# Mutating a nanobody against a bacterial S4 domain protein

The target is a bacterial RNA-binding S4 domain-containing protein.

Target sequence: MPTPGRAITLNSPTISLAQALKKAGIATTGGQGKHMVREGLIEVNGAVVILPGATLSPGDRFGPKGEEPWVVQA

Starting nanobody, numbered sequentially along its chain: EVQLVESGGGLVQPGRSLTLSCAASGSTFGIYQDGWYRQAPGKQRELVAAIVDEEIHYADSVKGRFTISRDNAKNSIYLQMNSLRPEDTALYYCARIRFSRSTPVYWGQGTQVTVSS

All structures and outcomes here are computed predictions, and none has been confirmed by experiment.

## E to F at position 55

Binder E55, in CDR2, forms a salt bridge with target R38. Carrying F here, the binder is predicted to interact more weakly than the running best, the starting nanobody. F55 lies against R38, and binder S102 gains a hydrogen bond to target D60, but these apparently cannot replace the charge pairing.

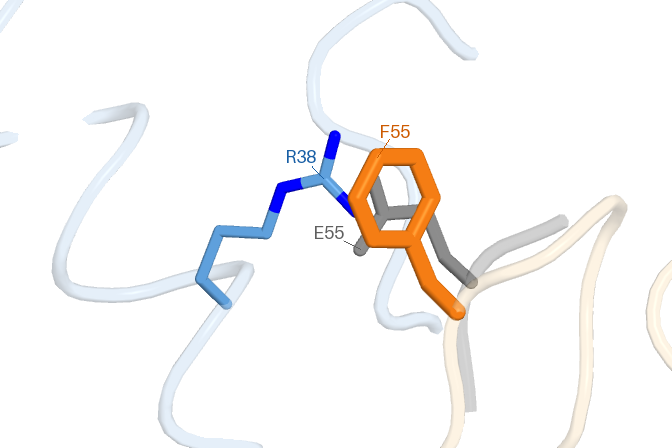
E to F at position 55, with the old side chain gray, the new one orange and target R38 blue. The close-ups each come from a single predicted structure, whose polar contacts are dashed; the text follows the consensus of the predictions, so the two can differ.

## Q to P at position 33

Binder Q33, in CDR1, hydrogen bonds to the backbone of target V48 and I50. Engineered into the running best, proline greatly loosens predicted binding. No reliable pose emerges. Proline cannot make glutamine's side-chain hydrogen bonds and may also distort the binder's backbone.

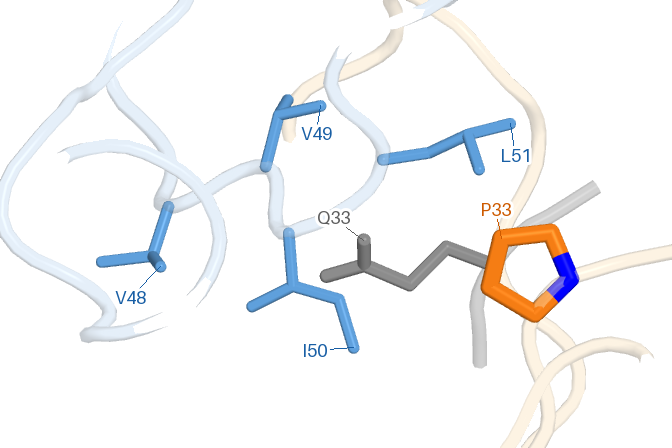
Q to P at position 33, beside target V48, V49, I50 and L51.

## I to V at position 31, A to I at 50, I to L at 97, R to S at 101

Binder I31 grazes target L51, A50 and I97 rest on target I50 and V49 respectively, and the R101 backbone bonds to target S57. This mutant's predicted interaction loses much strength against the running best.

The new residues at 50 and 97 also reach target V48 and A47, while binder H57 loses its contacts with target R38 and E39. Extra bulk may displace CDR2, though no mutation can be blamed alone.

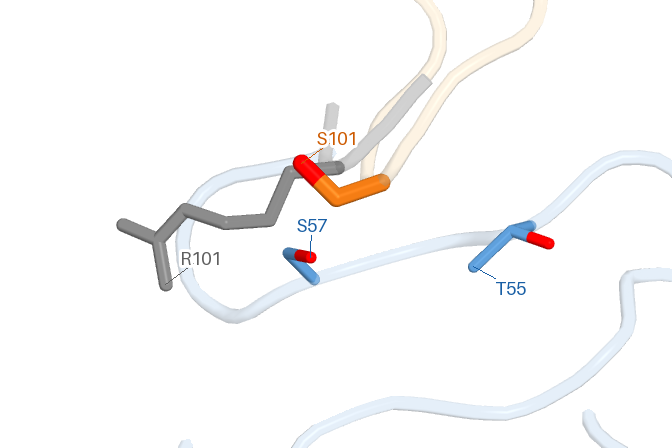
R to S at position 101, near target T55 and S57.

## I to V at position 31, I to F at 97, R to F at 101, V to I at 105

Binder I31, I97 and R101 meet target L51, V49 and S57 respectively, while V105 sits against target N45 and A47. This form is predicted to grip the target far less tightly. Its placement is uncertain, so contacts cannot explain the loss, although a ring at 97 could crowd the interface.

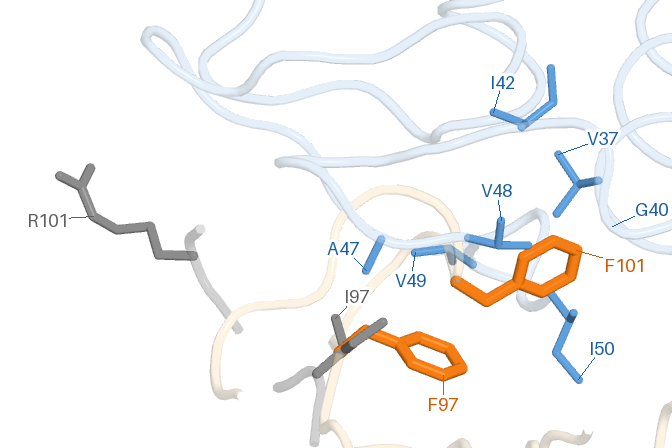
R to F at position 101 and I to F at 97, overlaid on the earlier pose, with target residues including A47, V48, V49 and I50.

## E to W at position 55

Binder E55 pairs its negative charge with target R38. With tryptophan instead, the modelled interaction is weaker than that of the running best. Like phenylalanine, W55 leans on R38 without a salt bridge, suggesting that charge is worth more than a ring in this setting.

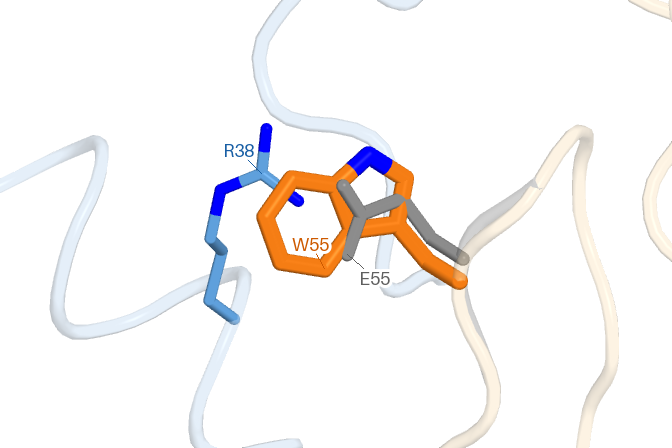
E to W at position 55, beside target R38.

## F to Y at position 99

Binder F99, in CDR3, covers target V49, L51 and A54. The mutation to tyrosine roughly preserves predicted binding and is not kept. Y99 hydrogen bonds to the L51 backbone but leaves V49, and binder H57 loses its bond to the target R38 backbone. The gains and losses may cancel.

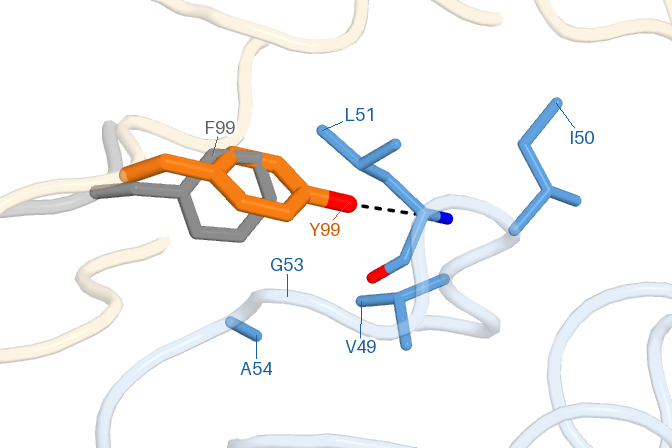
F to Y at position 99, among target V49, I50, L51, G53 and A54.

## I to W at position 31, A to Y at 50, E to D at 55, R to N at 101

Binder I31 brushes target L51, A50 meets target I50, E55 pairs with target R38, and R101 bonds to target S57. The mutant's computed interaction falls far below that of the running best. There is no dependable pose to interpret, but tyrosine may be too large for alanine's place.

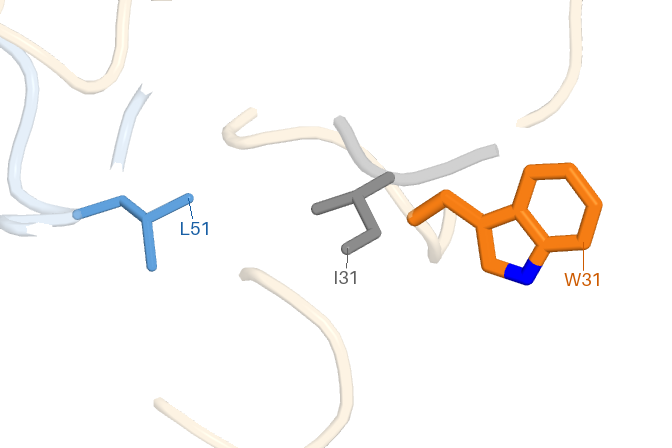
I to W at position 31, overlaid on the earlier pose near target L51.

## I to V at position 97

Binder I97, in CDR3, rests against target V49. The valine form is predicted to grip more tightly and becomes the running best. V97 keeps the same hydrophobic contact with one carbon fewer. It may fit these surroundings more easily, but the contacts show no clear cause.

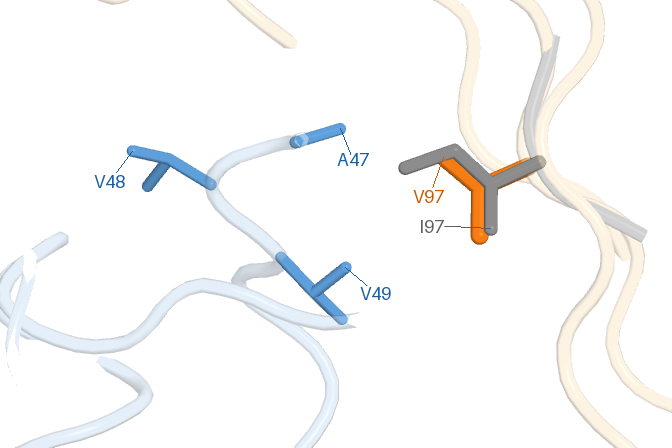
I to V at position 97, beside target A47, V48 and V49.

## T to V at position 103

Binder T103 touches target V44, bonds through its backbone to target N45, and hydrogen bonds to the target T55 backbone. Carrying valine, the binder forms a stronger predicted interaction, and the mutation joins V97 in the running best.

V103 keeps the V44 and N45 contacts and loses the T55 bond, while binder S102 gains a hydrogen bond to target D60. A methyl in place of a hydroxyl plausibly suits nonpolar V44.

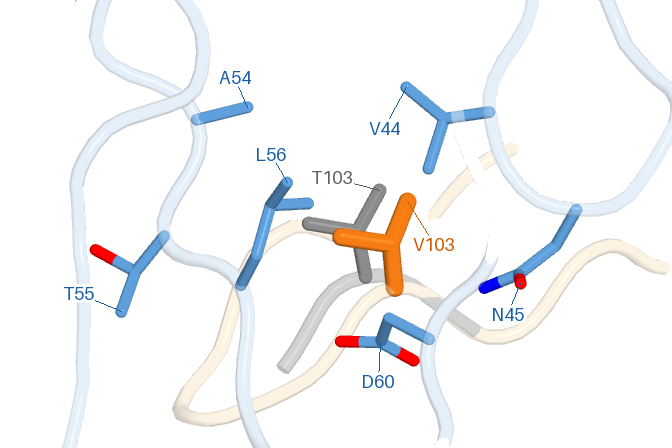
T to V at position 103, with target residues including V44, N45, T55 and D60.

## V to E at position 97, S to R at 100, R to S at 101, S to N at 102

In CDR3, V97 meets target V49, S100 grazes target T55, R101 contacts target T14 and S57, and S102 bonds to target D60. Together, the mutations sharply loosen predicted binding.

The binder shifts, gaining contacts with target R38 and G40, but its Y37 stops packing against target A47 and V48, and its V103 leaves target V44. A charge at 97, facing hydrophobic surface, is one likely contributor.

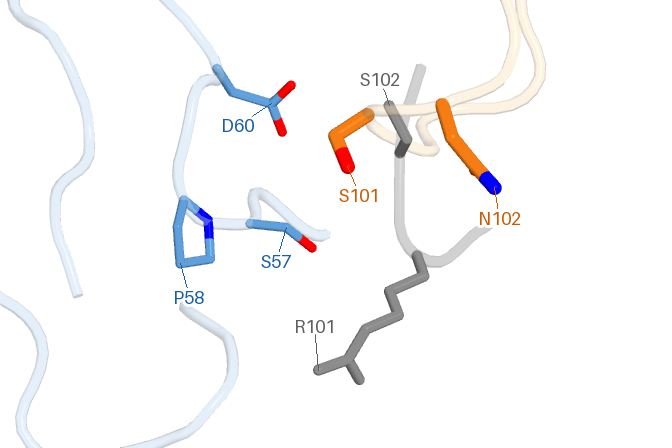
R to S at position 101 and S to N at 102, with the old binder overlaid on the new pose near target S57, P58 and D60.

## S to G at position 102

Binder S102 hydrogen bonds to target D60. The glycine mutant keeps about the predicted strength of the running best, which retains serine. G102 makes a backbone bond to target N45, perhaps offsetting the loss of both the D60 bond and the bond from binder R101 to target S57.

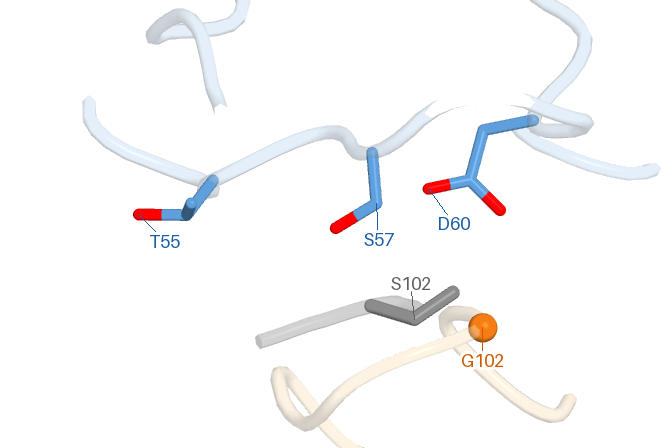
S to G at position 102, near target T55, S57 and D60.

## V to L at position 52, V to I at 97, R to K at 101, V to I at 105

Binder V52 touches target I50, V97 target V49, R101 target T14 and S57, and V105 target N45 and A47. This form is expected to grip less tightly. L52 also reaches target L51, K101 loses T14, and both isoleucines keep the valines' partners. Even conservative enlargements may together overfill a close fit.

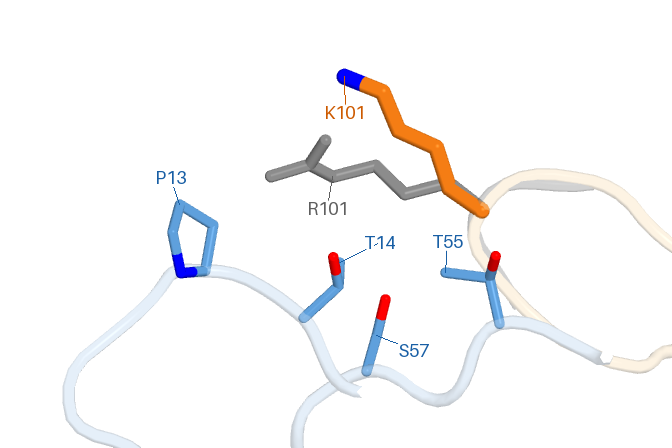
R to K at position 101, near target P13, T14, T55 and S57.

## E to F at position 55, H to K at 57, S to G at 100, P to D at 104

In the running best, E55 now only grazes target I50, while H57 bonds to the target R38 backbone and touches target E39 and I50. Binder S100 brushes target T55, and P104 has no lasting contact. With these mutations, the predicted interaction is stronger, and all four are carried forward.

K57 still touches E39 and I50 and adds a salt bridge to E39, F55 lies on R38, and contacts at 100 and 104 are unchanged. The new charge pair is a plausible cause, but is not tested alone. Phenylalanine may also cost less than before, because E55 here has no salt bridge to lose.

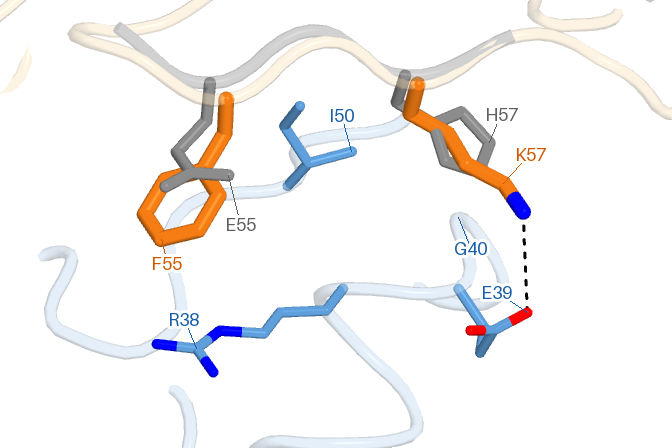
H to K at position 57 and E to F at 55, beside target R38, E39, G40 and I50.

## V to I at position 97

Binder V97 sits against target V49. Restoring isoleucine roughly preserves modelled binding, so valine stays. I97 touches the same residue, and valine's earlier advantage seems to depend on the surrounding sequence.

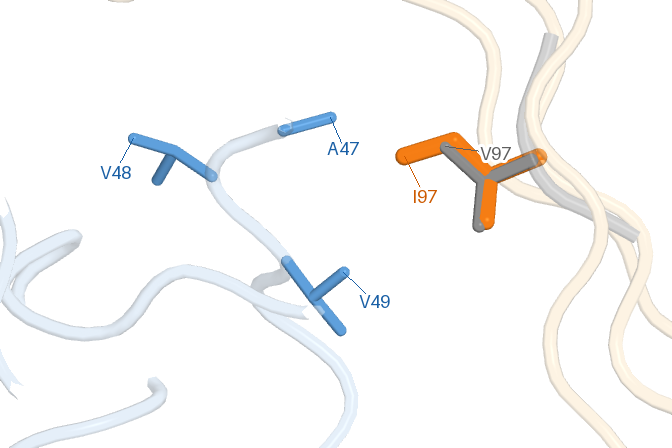
V to I at position 97, beside target A47, V48 and V49.

## T to S at position 28, D to R at 53, F to Y at 55, S to G at 102

Binder T28 and D53 have no stable target partners, F55 rests on target R38, and S102 bonds to target D60. This mutant keeps about the same predicted strength and is not adopted. S28 and R53 stay unengaged, while Y55 and G102 touch only lightly. A new backbone bond from binder V103 to D60 may compensate.

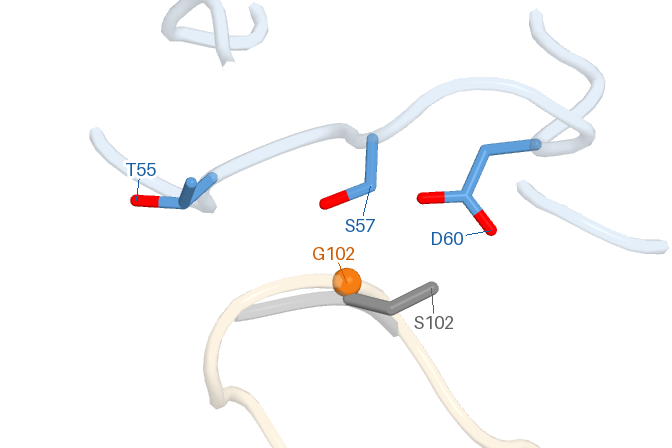
S to G at position 102, near target T55, S57 and D60.

## G to P at position 100

Binder G100 only skims target T55. The proline form is predicted to grip far less tightly. P100 holds no contact, binder V97 leaves target V49, and binder S102 loses its bond to target D60. Proline's rigid backbone probably reshapes CDR3, disturbing its neighbours.

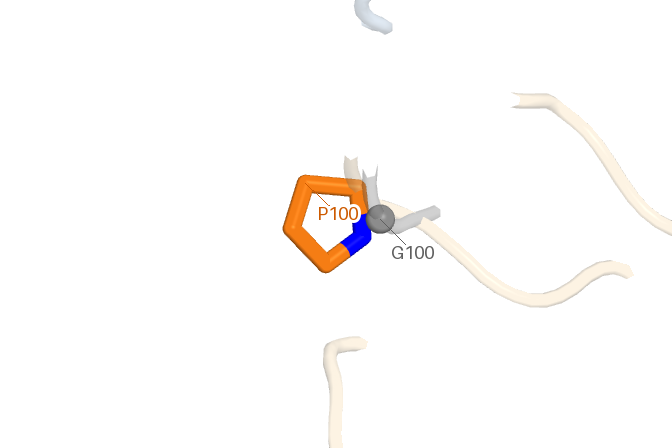
G to P at position 100, with no target residue near enough to draw.

## F to Y at position 55

Binder F55 lies against target R38. Carrying tyrosine, the binder about matches the running best in predicted strength, and phenylalanine stays. Y55 adds a hydrogen bond to the R38 backbone and contact with target I50. The cost of stripping water from its hydroxyl may offset these gains.

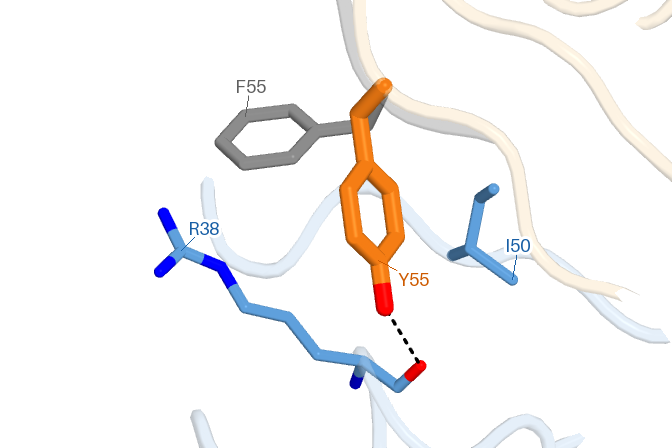
F to Y at position 55, beside target R38 and I50.

## D to E at position 53, F to Y at 55, R to K at 98, S to G at 102

Binder D53 and R98 lack persistent contacts, while F55 meets target R38 and S102 bonds to target D60. These mutations leave predicted binding about level and are not kept.

E53 grazes target L51, Y55 stays on R38, and K98 remains unengaged. G102 gives up the D60 bond, possibly balanced by binder V103 bonding to D60 through its backbone and binder V52 reaching L51.

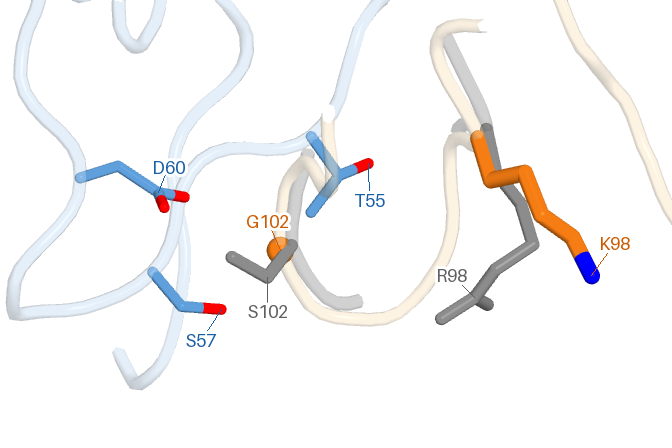
S to G at position 102 and R to K at 98, with target T55, S57 and D60.

## What the predictions favor

The overall best design carries E to F at position 55, H to K at 57, I to V at 97, S to G at 100, T to V at 103 and P to D at 104. Its interface is confidently modelled, and its predicted binding is far stronger than the starting nanobody's.

Final sequence: EVQLVESGGGLVQPGRSLTLSCAASGSTFGIYQDGWYRQAPGKQRELVAAIVDEFIKYADSVKGRFTISRDNAKNSIYLQMNSLRPEDTALYYCARVRFGRSVDVYWGQGTQVTVSS

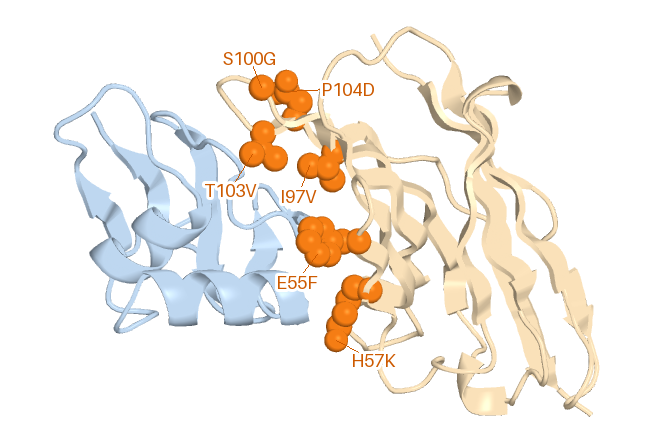
The final complex, with the target pale blue, the binder pale orange and the mutated side chains as orange spheres.

The predictions favor close, largely nonpolar coverage of the target from V44 to A54. Binder Y37, L47, F99 and W107 supply large side chains, while A50, V52, V97, V103 and V105 supply compact ones. Valine does better than threonine at 103 and at least as well as isoleucine at 97. Hydrogen bonds from binder Q33 and Y37 to the target backbone, and from the binder backbone at 101 and 103 to target S57 and N45, accompany this packing.

At the target's helix, the favored designs have a charge pair: either binder E55 with target R38, or binder K57 with target E39 alongside F or Y at 55. Binder position 99 also accepts tyrosine, and 102 accepts glycine.

The predictions argue against proline at binder positions 33 and 100. Less certainly, because these mutations come in groups, they also disfavor bulk at 50, a ring or charge at 97, and enlarging several compact interface residues at once.